Scientist: An arginine on a helix, just past a proline-rich loop, marks this site on a DUF4267 domain-containing protein from Hypocreales. The binder is an antibody Fv, numbered sequentially along each chain.

Target: MAPPRNFDYAATAVVTLGMMPGLVGINSLLRPAHALSLLGFPSPPDAQARKLAHSLMQMAGARNLTMTLATLAVWFTADRRTLGYTMLAGAPLALIDGFISRGVVDGMEWGHWTFVPVSLGLGALLALR

Starting design: VH: QVQLVQSGAEVKKPGASVKVSCKASGYTFTALGMNWVRQAPGQGLEWIGWINPLNGKTKYNEKFKGRVTMTRDTSISTAYMELSRLRSDDTAVYYCATEDELIVSSGAYWGQGTLVTVSS VL: DIQMTQSPSSLSASVGDRVTITCKASQNVNDFLAWFQQKPGKAPKALIYSASKLASGVPSRFSGSGSGTDFTLTISSLQPEDFATYYCQQDYSAPYTFGQGTKLEIK

Backbone model:
Amino acid sequence: MAPPRNFDYAATAVVTLGMMPGLVGINSLLRPAHALSLLGFPSPPDAQARKLAHSLMQMAGARNLTMTLATLAVWFTADRRTLGYTMLAGAPLALIDGFISRGVVDGMEWGHWTFVPVSLGLGALLALR
Amino acid sequence: QVQLVQSGAEVKKPGASVKVSCKASGYTFTALGMNWVRQAPGQGLEWIGWINPLNGKTKYNEKFKGRVTMTRDTSISTAYMELSRLRSDDTAVYYCATEDELIVSSGAYWGQGTLVTVSS
Amino acid sequence: DIQMTQSPSSLSASVGDRVTITCKASQNVNDFLAWFQQKPGKAPKALIYSASKLASGVPSRFSGSGSGTDFTLTISSLQPEDFATYYCQQDYSAPYTFGQGTKLEIK
């Protein structure tokens, strides 16, 4: 299907970036050890601790997938402003993840915090224009 | 496929050290921990220790009382186990074994083993 | 340290037999119990993990059960390739100890 005459590049960018949590989520569900390593979290040595870590990673993955599905639902059924507020809601997540990363791995917080201005900028663009 | 390939057999005298290598392929080396296990001739299996390849942190069986050092080189996906101050009862086949991506297991995949013989 | 005691130490059986091997832990290990098969001159091969879950590529005739301190490996119908030594291992608490092994021989 060809794009409409007034192709909305900002909305397309938000939806495209909204696919990232879903892809991360699928990886977390199928490959929780790999997902943990990408975030810099050290694998625990004891199987009990590893089982908990993998389970929590899989639960986080399910939430990430749900975020993508919710973003798609908003894109198909609601307006540009609503999509913008959905994107703005992502900024606290990225901010909090960065602080957690700093506390656990002494770094990698900027890998998360880079998405704060992206979420705020694209979200505001859609919500105010 | 996951594959662990170990260095060749070694003959050592008492008091020497040995360093066994384990080269990993077929998975993200830093994602899965590596265990080392040994088996004396005609005997059962004995856990030596564990290393996290991501950060190099280790956990050792107290039986080896500071005689064991585990390291890794992430650029070549290789883990190492060094055992110092060798004794004749350290004669064994030494195995590396890795965890699984999804399943909580300490020995999902094993190397072929490295025979270390300690004799005077 | 958690001691793992297997029974029996050796077992003779015929092709087609149902075989049961037990493993007792000296302390609760929940379900953090694995079973391995080892043939002479070869590395161990994972059969069962988490007490009852079948490792990839392992035939369905193998099954595991139990929790806490008492665990069982069952082979429902022995095949010629199943004659080997079997080990249990707990990975609940370091050191991650193995049972002494059970040698399964052809009758």

Colleague: The structures and outcomes are all computed, not measured, and come from assessing the interface of predicted complexes.

Scientist: What does the first step, VL F32K in CDR-L1, do?

Colleague: Predicted binding is greatly reduced. VL Phe32 lies against the target's Ala47, Gln48 and Lys51, whereas the mutant cannot be placed reliably. Lysine probably loses out by removing a flat surface and bringing positive charge near Lys51.

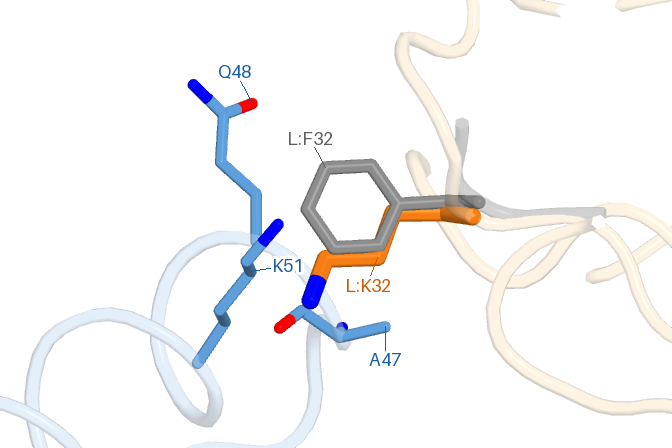
VL F32K, overlaid on the earlier design's pose, with the old side chain gray, the new one orange and target Ala47, Gln48 and Lys51 blue. Here and below, any dashes link polar atoms that lie close in one sampled model; the text counts only contacts that most of the models share.

Scientist: And VH L54E with VH L102M?

Colleague: That variant is predicted to bind more weakly. Leu54 in CDR-H2 rests on target Gly40, and Leu102 in CDR-H3 on target Pro32. Neither target residue offers a charge to complement glutamate, but with no dependable pose, the two mutations cannot be separated.

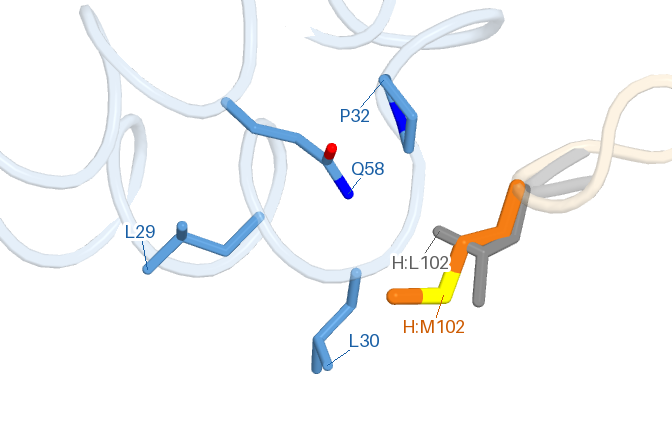
VH L102M beside target Leu29, Leu30, Pro32 and Gln58.

Scientist: What about VH L32Y, in CDR-H1?

Colleague: It is much less likely to bind, by the model. Leu32 only grazes target Ala33, and the mutant's position is uncertain. So faint a contact does not explain the loss.

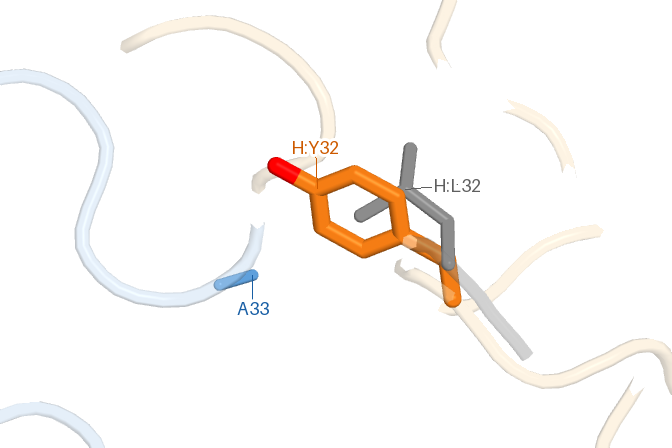
VH L32Y near target Ala33.

Scientist: Suppose VH E99Y is combined with VL Y96L.

Colleague: The pair is predicted to destabilize the complex severely. Glu99 in CDR-H3 forms a salt bridge with Arg50, the target's helix arginine. Tyr96 in CDR-L3 hydrogen-bonds to target Asp46 and to the backbone there and at Pro45. No convincing pose emerges, plausibly because both the charge and the hydroxyl are gone, though either loss could dominate.

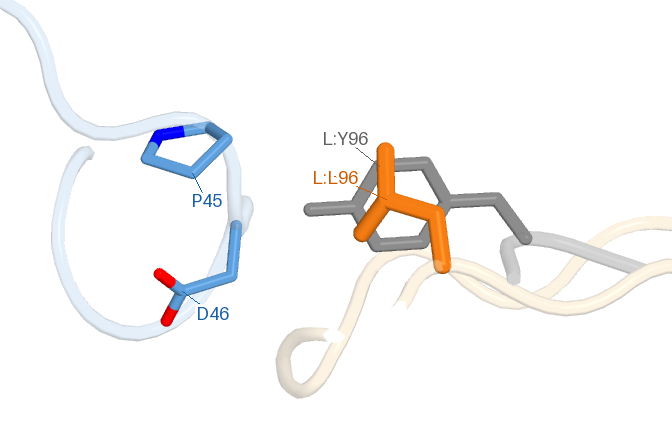
VL Y96L beside target Pro45 and Asp46.

Scientist: How does VH K59Y fare?

Colleague: Predicted binding is reduced. Lys59 in CDR-H2 lies along target Pro45 and pairs with Asp46, while the mutant has no clear placement. Tyrosine cannot make that salt bridge, and its rigid ring may fit less well than a flexible chain.

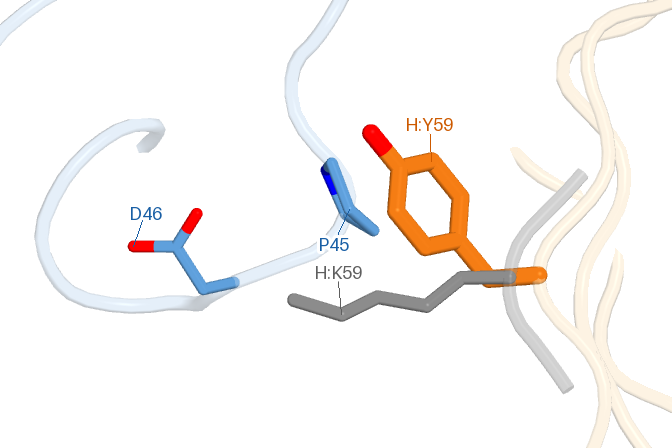
VH K59Y next to target Pro45 and Asp46.

Scientist: And VH N55Y, in the same loop?

Colleague: It is predicted to bind more tightly, and becomes the reference. Asn55 just brushes target Pro42, but tyrosine settles against it and hydrogen-bonds to the Gly40 backbone. An aromatic ring with a polar tip seems well suited to proline beside exposed backbone. VH Thr28 also gains a hydrogen bond to target Arg31.

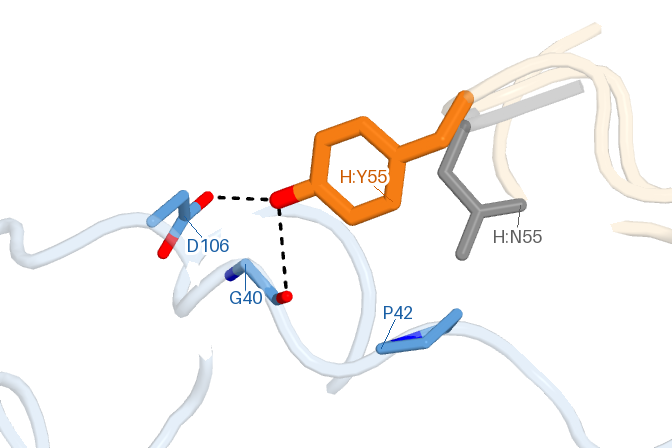
VH N55Y with target Gly40, Pro42 and Asp106.

Scientist: On that background, what does VH L32V do?

Colleague: Predicted binding is sharply reduced. Leucine's light touch on target Ala33 gives way to an unresolved pose. Since both larger and smaller replacements fare badly, leucine may help shape the binder's own loops, though the contacts cannot show that.

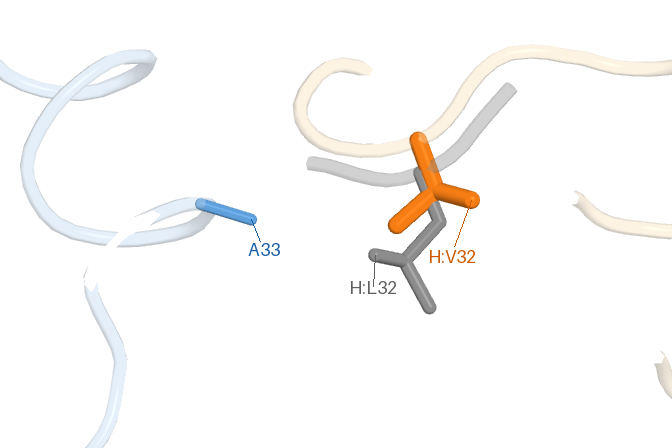
VH L32V near target Ala33.

Scientist: What about VH L102Y with VL F32Y?

Colleague: Together they are predicted to destabilize the complex. VL Tyr32 keeps phenylalanine's partners, but VH residue 102 shifts from target Pro32 to Arg31. VH Glu101 loses its hold on target His34, and VH Thr28 its bond to Arg31. Bulk in CDR-H3 may be responsible, although neither mutation is isolated.

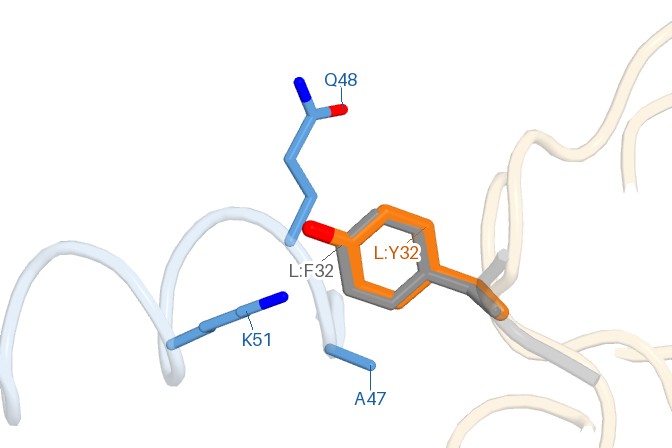
VL F32Y against target Ala47, Gln48 and Lys51.

Scientist: The next step pairs VH N52E with VH I103T.

Colleague: Predicted binding is greatly improved, and this becomes the reference. Residue 52 trades a hydrogen bond to the target's Ser43 backbone for contact with Pro42. Thr103 skims target His54, where isoleucine has no lasting contact.

Nearby, VH Trp50 reaches Ser43, VH Glu101 recovers a backbone hydrogen bond with target Ala33, and the VH Val104 backbone bonds to Arg50 as that residue leaves target Ala47. The loops may be seating better, but neither mutation can take the credit alone.

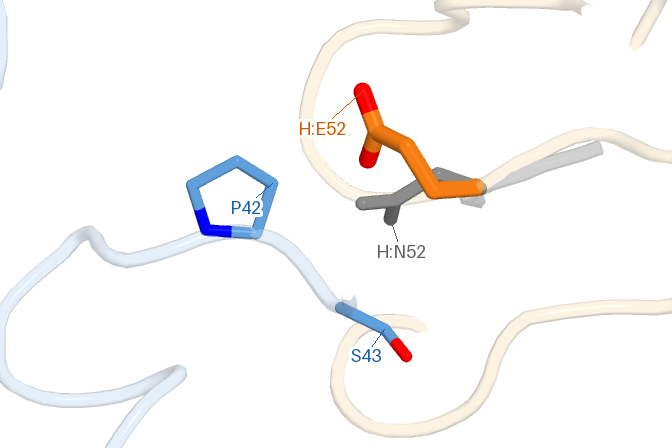
VH N52E beside target Pro42 and Ser43.

Scientist: And VH Y55D with VH V104Y?

Colleague: This variant is less likely to bind, by the model. Asp55 stays against target Pro42 but loses Gly40. Tyr104 keeps the backbone bond to target Arg50 and the contact with Lys51, and also leans on Arg50. VH Glu101 gains a salt bridge to target Arg31 while losing bonds to Ala33 and contact with His34. The additions apparently fail to offset the losses.

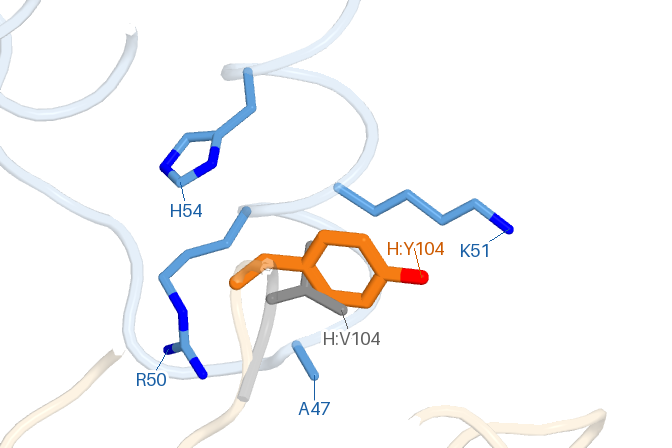
VH V104Y among target Ala47, Arg50, Lys51 and His54.

Scientist: What happens with VH G33W and VH D100S?

Colleague: The design is predicted to bind far more weakly. Gly33 in CDR-H1 and Asp100 in CDR-H3 only just reach target Ser43 and His54, respectively, and the mutant yields no trustworthy pose. Tryptophan may not fit in glycine's space, but losing the aspartate could matter too.

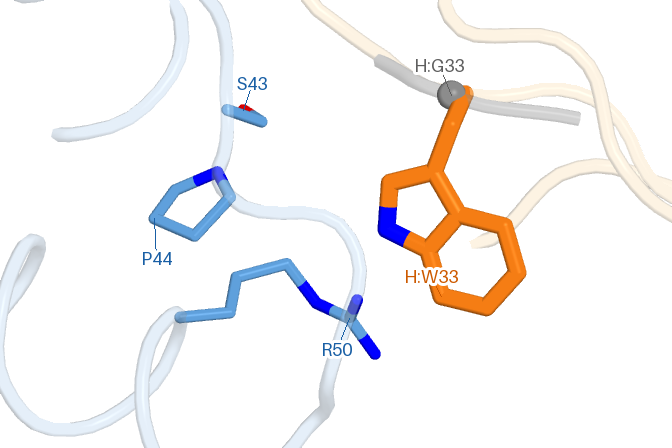
VH G33W near target Ser43, Pro44 and Arg50.

Scientist: How about VH E52D with VH L102T?

Colleague: Predicted binding is reduced. Asp52 still meets target Pro42, although VH Leu54 no longer does. Leu102 covers target Pro32 and makes a backbone hydrogen bond to His54, whereas threonine merely grazes those residues and Leu30. The shorter side chains may leave gaps, and a new salt bridge from VH Glu101 to target Arg31 does not rescue the design.

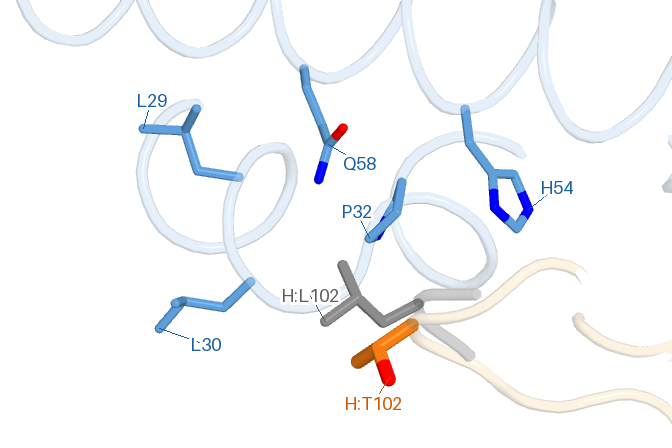
VH L102T with target Leu29, Leu30, Pro32, His54 and Gln58.

Scientist: And VH Y55N together with VH S105L?

Colleague: They are predicted to destabilize the complex. Restoring asparagine gives up target Gly40 and leaves only a faint touch on Pro42. Leu105 in CDR-H3, like serine, hardly meets target Arg50. The missing tyrosine is the likelier cause, given its benefit when introduced alone.

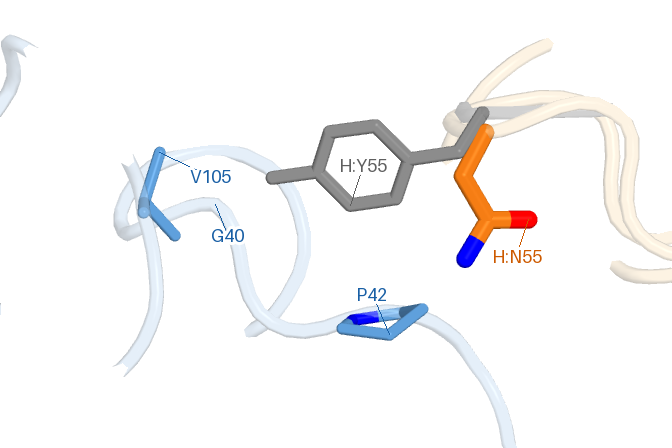
VH Y55N near target Gly40, Pro42 and Val105.

Scientist: What do VH K59M and VH L102I do?

Colleague: Predicted binding is essentially unchanged, so the reference stays. Methionine keeps the contact with target Pro45. Lys59 already lacks its salt bridge in this reference, so a flexible chain may be enough here. Ile102 loses target Pro32 but retains the backbone bond to His54.

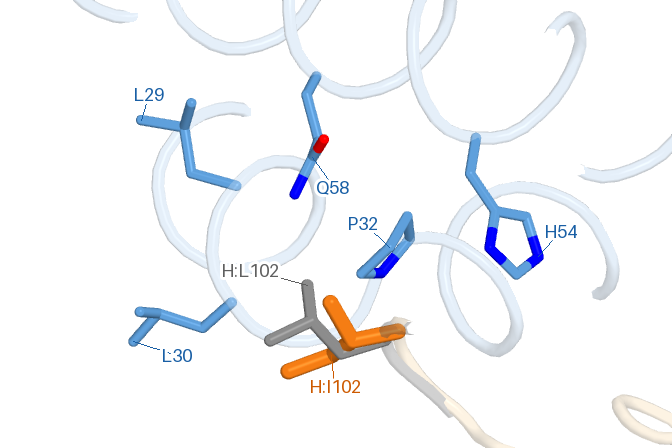
VH L102I among target Leu29, Leu30, Pro32, His54 and Gln58.

Scientist: What about VH Y55G with VL F32I?

Colleague: That combination is predicted to bind more weakly. Gly55 has no persistent target contact, and VL Ile32 keeps only Gln48, losing Ala47 and Lys51. VL Asn30 gains a hydrogen bond to Gln48, but CDR-H3 loses backbone bonds to target Ala33 and His54. Either missing ring could contribute.

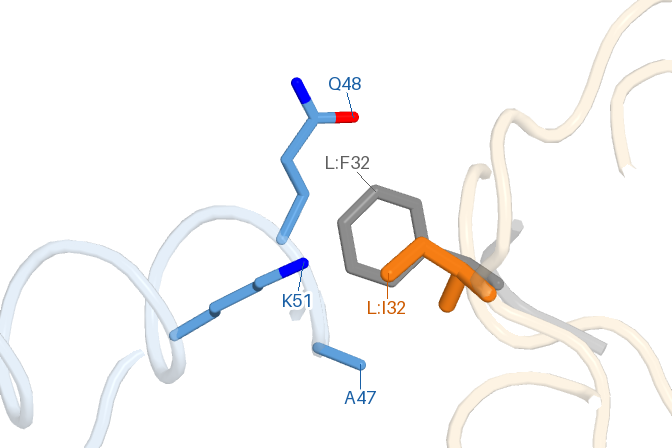
VL F32I beside target Ala47, Gln48 and Lys51.

Scientist: And VH L102I paired with VH S105I?

Colleague: By the model, it is about as likely to bind as the reference, which is kept. Ile102 again holds the backbone bond to target His54 without covering Pro32, and Ile105 stays marginal to Arg50. VH Val104 regains target Ala47, while VH Glu101 loses contacts at Ala33 and His34. Isoleucine appears tolerated at both positions.

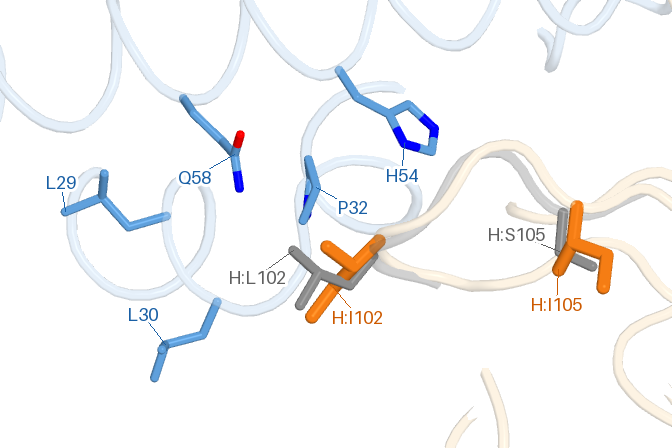
VH L102I and VH S105I, with target Leu29, Leu30, Pro32, His54 and Gln58.

Scientist: What comes of VH E52P with VL Y92K?

Colleague: Predicted binding is reduced. Pro52 loses target Pro42, and Lys92 in CDR-L3 only brushes Asp46 and Gln48, where tyrosine rests on Gln48. Despite new CDR-H1 contacts and VH Pro53 meeting target Ser43, VH Leu54 leaves Gly40 and Pro42, and VH Tyr55 loses its bond to Gly40. Proline may reshape CDR-H2, though its effect is not isolated.

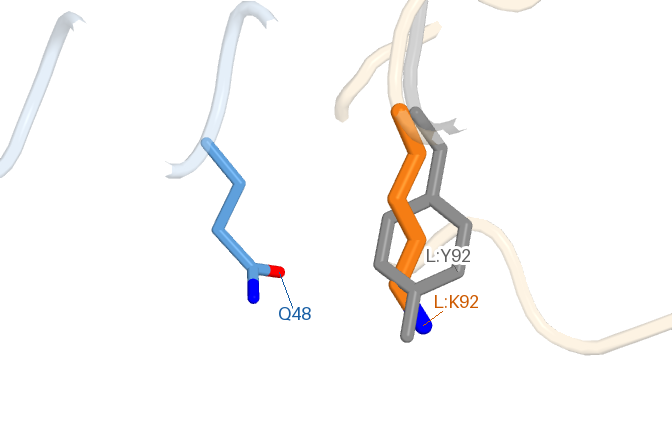
VL Y92K beside target Gln48.

Scientist: Which design comes out best overall?

Colleague: The one carrying VH N52E, N55Y and I103T. It is predicted to bind much more tightly than the starting design, with moderate confidence in its interface.

Final design: VH: QVQLVQSGAEVKKPGASVKVSCKASGYTFTALGMNWVRQAPGQGLEWIGWIEPLYGKTKYNEKFKGRVTMTRDTSISTAYMELSRLRSDDTAVYYCATEDELTVSSGAYWGQGTLVTVSS VL: DIQMTQSPSSLSASVGDRVTITCKASQNVNDFLAWFQQKPGKAPKALIYSASKLASGVPSRFSGSGSGTDFTLTISSLQPEDFATYYCQQDYSAPYTFGQGTKLEIK

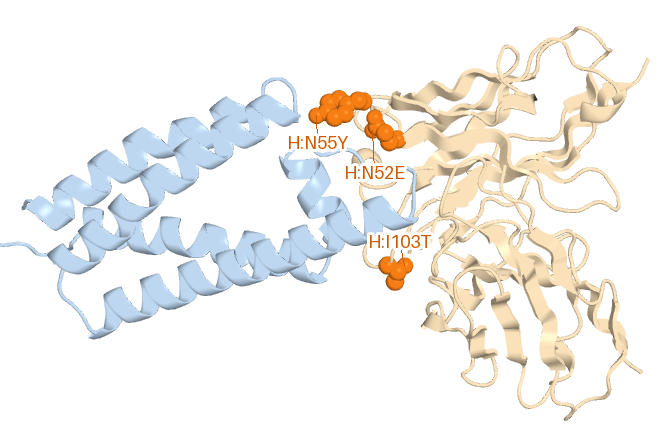
The final complex, with the target pale blue, the binder pale orange and side chains that differ from the start as orange spheres.

Scientist: So what does this target want from a binder?

Colleague: The predictions favor covering its proline-rich loop with rings and nonpolar surface: VH Tyr55 and Leu54 at Gly40 and Pro42, and VH Trp50 along Ser43 to Pro45. Tyrosine at VH 55 has the clearest individual support, while VH Glu52 and Thr103 are supported as a pair.

On the neighboring helix, the favored design sets acidic side chains against basic ones, VH Glu99 at target Arg50 and VL Asp31 at Lys51. VL Phe32 gives that helix a flat face, and VL Tyr96 bonds to target Pro45 and Asp46. CDR-H3 adds hydrogen bonds involving backbone, from Glu101 to target Ala33 and His34 and from residue 102 to His54, with leucine or isoleucine suiting 102.

The predictions argue against lysine at VL 32, tyrosine at VH 59, and tyrosine or valine in place of VH Leu32, even though it scarcely meets the target. More tentatively, since the evidence comes from paired mutations, they discourage bulk at VH 33, proline at VH 52, and giving up VH Glu99 or VL Tyr96.